Student: The target is a TfoX/Sxy family DNA transformation protein from Chitinophagaceae: MGHFDHRLTDARNIGPVIAQKLHEIGIHSLPALAVLTPVKAYIQLAKKSNGIPPPVSHYLYALQGALMNVHWIKLPKRLKQELLNKLEKERAGAKRNLKGKI

The starting nanobody is: QVQLQESGGGLEQPGGSLRLSCATSGVTLDKSVMGWYRQAPGKQRELVATFLIPVRTDYADFVEGRFTISRDNAKNTVYLQMNGLRPEDTAVYYCHALVLDRATLRPLDYWGQGTQVTVSS

A model of the two together, with the target as the first chain:
């Protein structure tokens, strides 16, 4: 039992399945998830899925809610939209960097 | 390079107050998990308070509303305001930072040297 950090499975919205997937991308605690951010964590989880991206509601919103100690269904609509916008910006930024000069 | 330096410890009477400061360099406070831990002789280091970015502060149960963690981004400083001090609060208090390594995306732990808080019995 880790006395110095928040364990993933103690967090709201994070059960054994989500915790295992986070472990597979090197995230083992709530503080670690906080510094990486839910959007970046979701992107890494999506890269590891076998061609089918994980559901946004079960992963992106759940991860954000865990950091806020709020059930993902109860996240404010504005926050959900902000998360989706940030996700799109991260994906669009990656495309611009690859193209370089366009 | 990340550096953390605590100050503000000392000797107090029961019921007294202290404000601990953690001066940071090489840390972006808005993007790091900051916290305070304490360790009494013969005991394990234990969490006192943490900023879990950016909307959440958590406190150990033993704090009982007596301590408040805060930060001043302009001064790169994190504070622990300690009120209602008790003899059992006697410990070395450590500043802690969890910082994302941008190259590897791995979280890295950093600790200060500690500051002694002593509350007379």

Tutor: Every structure and binding outcome here is computed rather than measured.

Student: With that nanobody as our template, would its CDR2 variant Arg56Tyr be preferred for engaging the target?

Tutor: No, the template is predicted to bind better. Its Arg56 hydrogen-bonds to the backbone of target Ala66, whereas the variant has no reliable placement. A rigid tyrosine probably cannot reproduce the reach and hydrogen bonding of arginine.

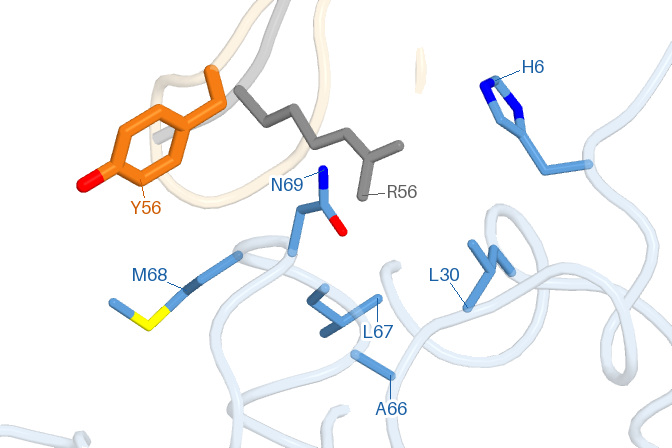
Arg56Tyr, with the old side chain gray, the new one orange, and target residues including Ala66, Leu67, Met68 and Asn69 blue. Each close-up shows one of several predicted models, with close polar atoms joined by dashes; the description keeps to bonds found in a majority of the models.

Student: Would Ile53Thr, also in CDR2, bind less well than the template?

Tutor: Yes, less well in the prediction. Ile53 rests against Ala34 in a target helix, and with threonine the binding arrangement becomes uncertain. A smaller, more polar side chain may suit this nonpolar contact poorly.

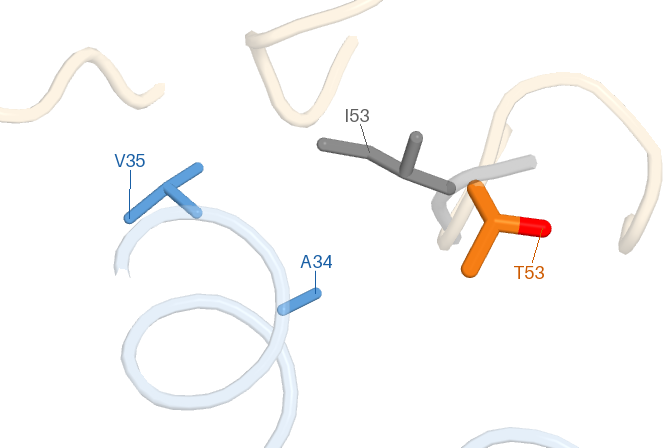
Ile53Thr beside target Ala34 and Val35.

Student: If we introduce Pro107His in CDR3, should the binder improve?

Tutor: No, expect a decline. Pro107 lies against target Ala32 and Val35, and the variant gives no dependable pose. Proline's compact ring may both fit that surface and hold the loop in shape, which histidine would do less readily.

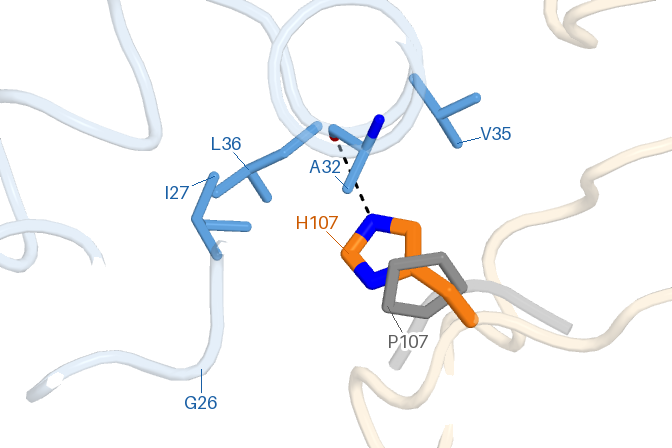
Pro107His with target Ile27, Ala32, Val35 and Leu36.

Student: What is the expected outcome of Leu100Tyr with Leu105Ile, both in CDR3?

Tutor: Probably diminished binding. Leu100 meets target Val35 and Leu36, while Leu105 grazes target Gln44. Neither replacement can be placed with confidence. Tyrosine may be too bulky for the aliphatic patch, but the two mutations' effects cannot be separated.

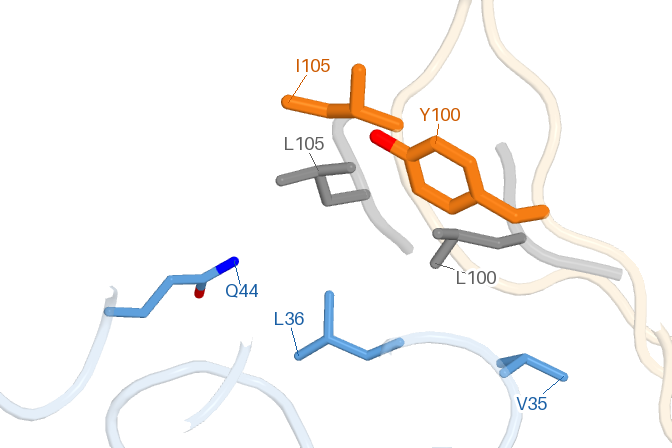
Leu100Tyr and Leu105Ile with target Val35, Leu36 and Gln44.

Student: What consequence does Thr28Asp in CDR1 have?

Tutor: Predicted binding becomes stronger, so this variant is the new template. Neither residue at 28 touches the target consistently. Elsewhere, binder Leu52 and Ile53 gain contact with target Leu67, while binder Pro107 loses target Ala32. The benefit may be indirect, through charge or loop shape; the contacts don't establish how.

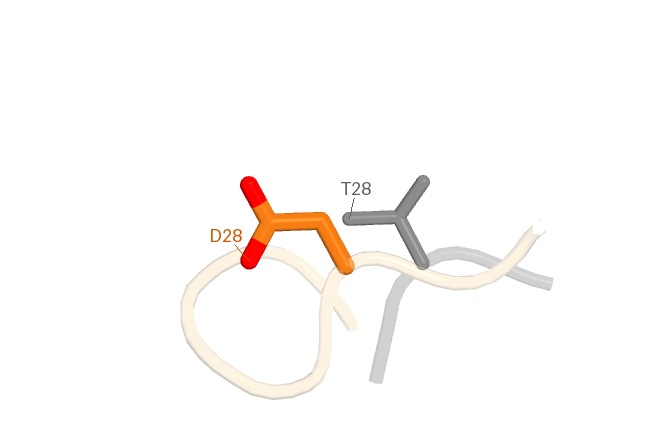
Thr28Asp, with no target residue close enough to draw.

Student: Would Ser32Thr in CDR1 plus Leu105Phe in CDR3 be preferred over this template?

Tutor: No, the template is expected to bind far better. Ser32 only brushes target Val35, as Leu105 does target Gln44, yet the variant has no convincing bound arrangement. Both mutations add bulk, perhaps where there is little room, and either could be responsible.

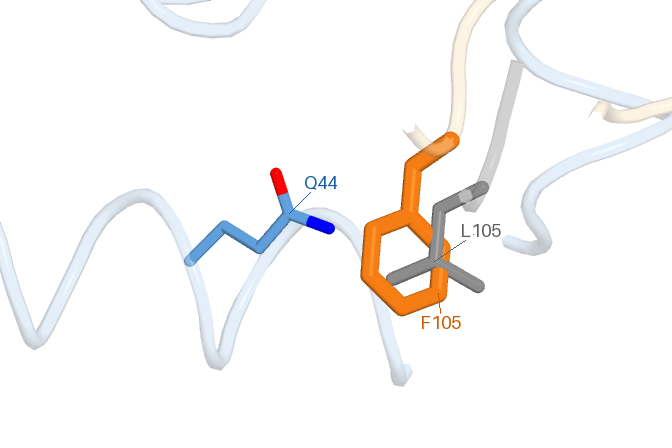
Leu105Phe beside target Gln44.

Student: Would Asp58Leu in CDR2 with Leu98Tyr in CDR3 bind less well?

Tutor: No, it is predicted to bind better, and both mutations join the template. Tyr98 keeps leucine's contacts with target Pro31 and Val35 and adds Ala32. Asp58 touches target Phe4, whereas Leu58 has no lasting partner. The pose shifts: binder Val33 gains target Ala34, while binder Thr50 and Leu100 lose target Phe4 and Val35, respectively. The broad ring plausibly covers the helix better, though removing the charge at 58 could also contribute.

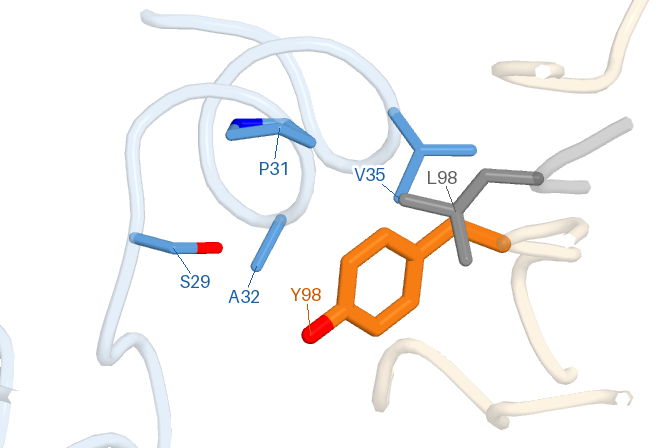
Leu98Tyr with target Ser29, Pro31, Ala32 and Val35.

Student: Should we expect improvement from Ile53His together with Pro107Met?

Tutor: No, expect a steep decline. In this template, Ile53 sits against target Leu67 and Met68, and Pro107 against target Ile27, Ala32 and Val35. The variant's position on the target is unresolved. Histidine brings polarity to a greasy patch and methionine removes a backbone constraint, so either or both may hurt.

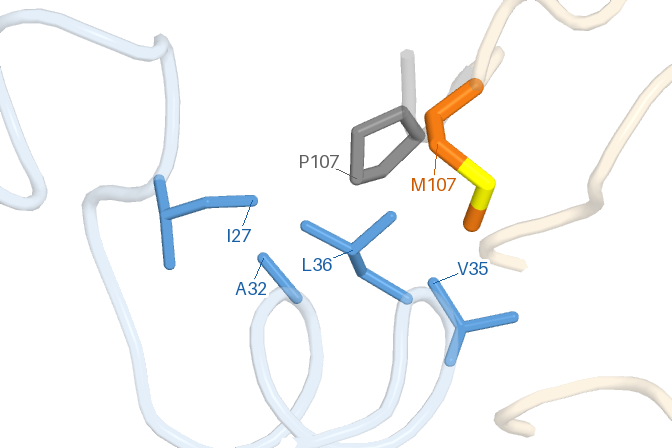
Pro107Met with target Ile27, Ala32, Val35 and Leu36.

Student: What outcome is expected for Lys31Asp in CDR1?

Tutor: Probably improved binding, and the mutation is carried into the template. Lys31 skims target Val35, while Asp31 makes no persistent contact, and the pose shifts. Reversing the charge might improve longer-range electrostatics or alter the loop, but no direct contact explains the gain.

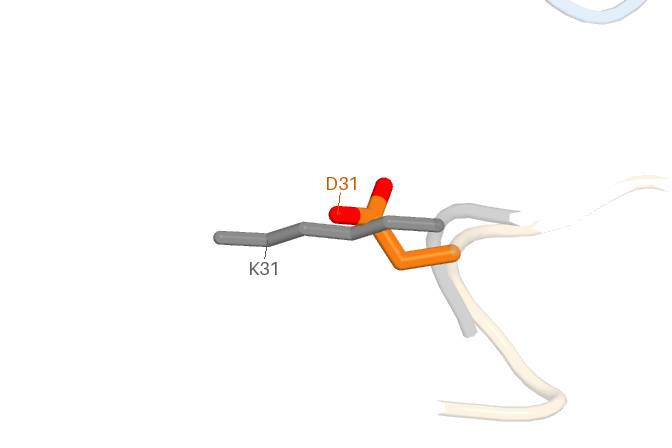
Lys31Asp, with no target residue near enough to show.

Student: What does Tyr98Phe do to binding?

Tutor: Modelled binding becomes much weaker. Tyr98 covers target Pro31, Ala32 and Val35, but Phe98 retains only Val35 as the binder shifts. Since only the hydroxyl is removed, an aromatic ring alone seems insufficient. The hydroxyl may help orient the ring, although no hydrogen bond from it to the target is evident.

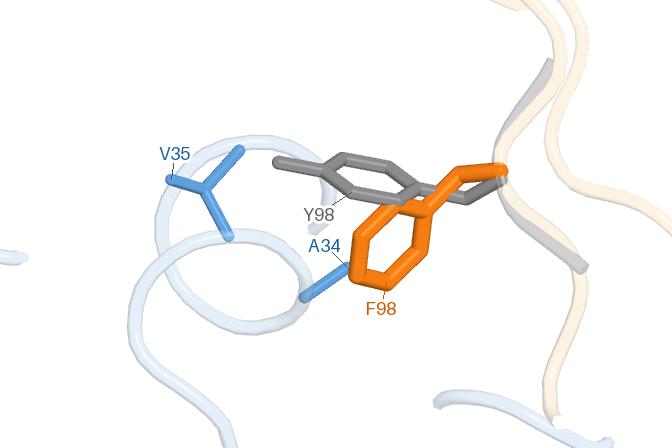
Tyr98Phe with target Ala34 and Val35.

Student: Would the Leu100Ala variant be preferred over the template?

Tutor: No, the template is computed to bind far better. Leu100 now reaches target Leu36 and Lys40, whereas alanine makes only glancing contact with target Val35. Leucine's length probably lets it bury nonpolar surface against the target's leucine and the hydrocarbon stem of its lysine.

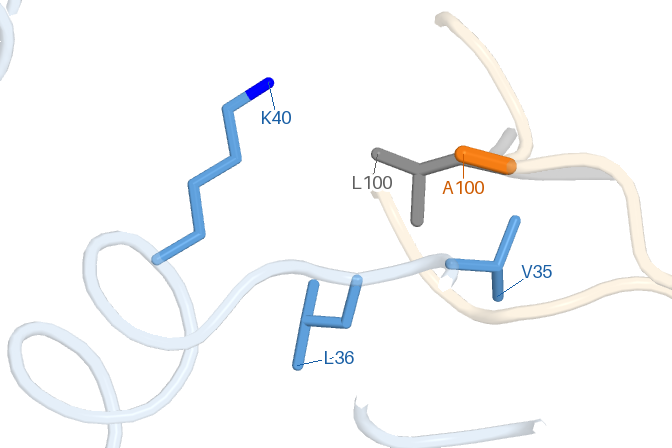
Leu100Ala with target Val35, Leu36 and Lys40.

Student: Would Ile53Val combined with Leu100Trp bind less well than the template?

Tutor: Yes, far less well by prediction. The template's Ile53 engages target Leu67 and Met68, and its Leu100 engages target Leu36 and Lys40. No trustworthy arrangement emerges for the variant. Valine may fall short of one patch, or tryptophan may crowd the other.

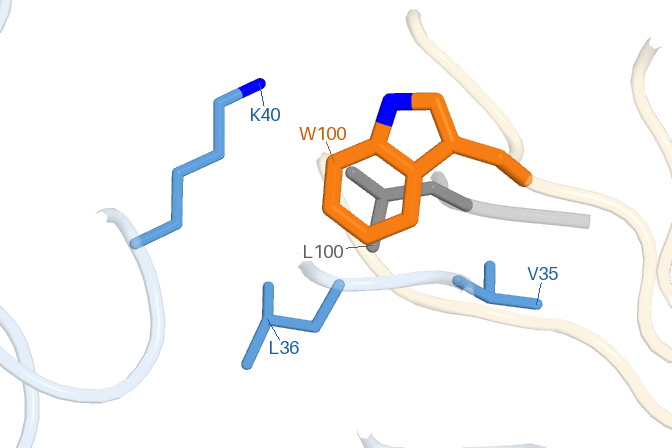
Leu100Trp with target Val35, Leu36 and Lys40.

Student: If we introduce Leu100Tyr and Asp109Phe in CDR3, should the binder improve?

Tutor: No, expect a large decline. These replace the leucine against target Leu36 and Lys40 and the aspartate against target Met1, leaving the pose uncertain. Aromatic residues at 100 keep appearing in poorer variants, which suggests a shape mismatch, but each comes with another mutation that could be the cause.

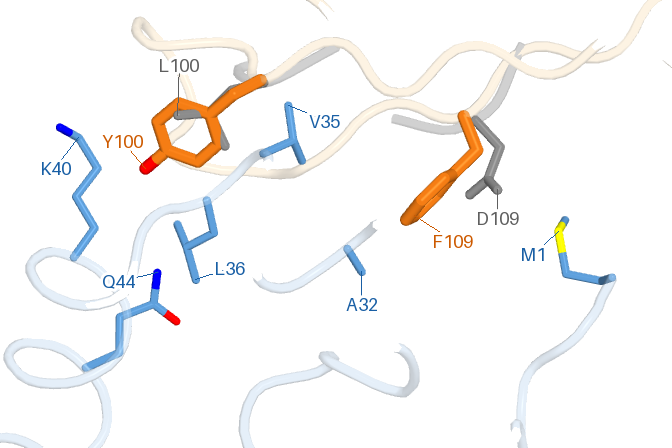
Leu100Tyr and Asp109Phe with target residues including Met1, Leu36 and Lys40.

Student: What is the expected outcome of Leu52Val in CDR2?

Tutor: Probably greatly diminished binding. Leu52 nestles among target Leu30, Pro31, Ala34 and Leu67, bridging two helical segments, while the valine variant cannot be placed reliably. Valine is hydrophobic too, but it is shorter and branches nearer the backbone, so it likely cannot span that site.

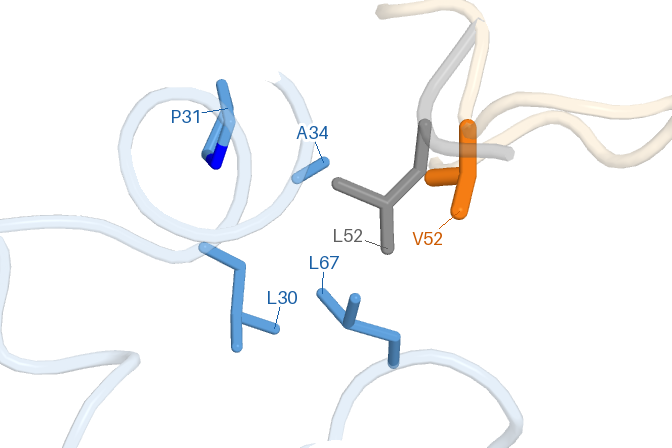
Leu52Val with target Leu30, Pro31, Ala34 and Leu67.

Student: What consequence does Val99Trp in CDR3 have?

Tutor: Predicted binding becomes much weaker. Val99 has only marginal contact with target Val35. Trp99 finds no stable partner, and the binder adopts a different pose. Losing so light a contact explains little; the large ring may instead disturb the loop that presents Tyr98 and Leu100.

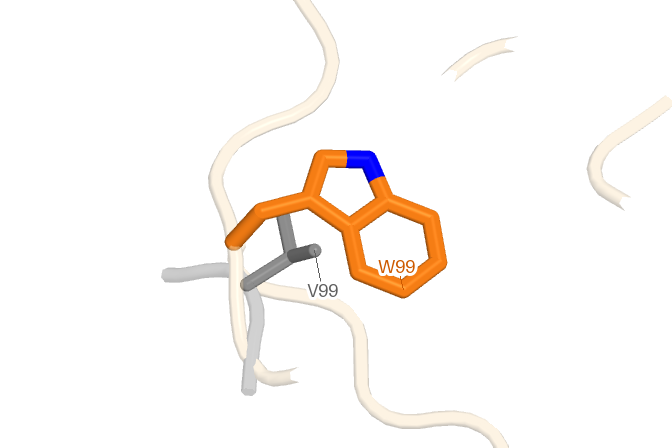
Val99Trp, with no target residue within drawing distance.

Student: Would Val33Ala in CDR1 with Val99Ser be preferred over the template?

Tutor: No, the template is predicted to bind far better. Val33 touches target Pro31, Ala34 and Val35, but Ala33 keeps only Pro31. Ser99 grazes target Val35 just as valine does. Binder Leu58 gains target His6, yet binder Leu52 loses target Ala34 and Leu67, and binder Ile53 also loses Leu67. Shrinking residue 33 may loosen this hydrophobic cluster, though serine could share the responsibility.

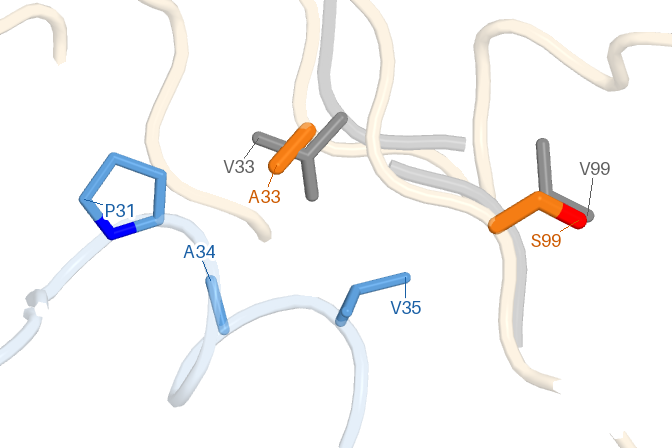
Val33Ala and Val99Ser with target Pro31, Ala34 and Val35.

Student: Which design is best overall?

Tutor: The template carrying Thr28Asp, Lys31Asp, Asp58Leu and Leu98Tyr. It is predicted to bind far better than the starting nanobody, and its interface is modelled with confidence.

Its sequence is: QVQLQESGGGLEQPGGSLRLSCATSGVDLDDSVMGWYRQAPGKQRELVATFLIPVRTLYADFVEGRFTISRDNAKNTVYLQMNGLRPEDTAVYYCHAYVLDRATLRPLDYWGQGTQVTVSS

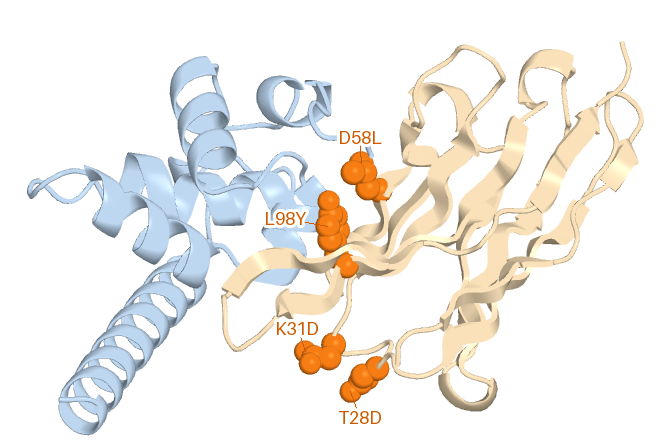
The final complex, with the target pale blue, the binder pale orange, and side chains that differ from the start as orange spheres.

Student: So what does this target want from a binder?

Tutor: The predictions favor closely fitted, mostly nonpolar coverage of the target's helical surface from Leu30 to Leu36 and around Leu67 and Met68. On the binder, single mutations support leucine's reach at 52 and 100, hydrophobic isoleucine at 53, compact proline at 107, and tyrosine with its hydroxyl at 98. Val33 belongs to this surface too, though its evidence comes from a paired mutation.

They also favor arginine at binder 56, which hydrogen-bonds to the backbone of target Ala66 and Leu67 and lies against Met68 and Asn69. Binder Leu105 meets target Lys40 and makes a backbone hydrogen bond to target Gln44, while binder Asp109 touches target Met1, but neither binder position is varied alone. Aspartates at binder 28 and 31 are favored without steady contact, and Leu58 is retained with its own contribution unknown.

The predictions argue against shortening the main hydrophobic side chains, making 53 or 107 polar, placing tryptophan at 99 and, less certainly, putting aromatic rings at 100. Even conservative mutations such as Leu52Val and Tyr98Phe carry a large predicted cost, so the exact side chain appears to matter beyond its hydrophobicity.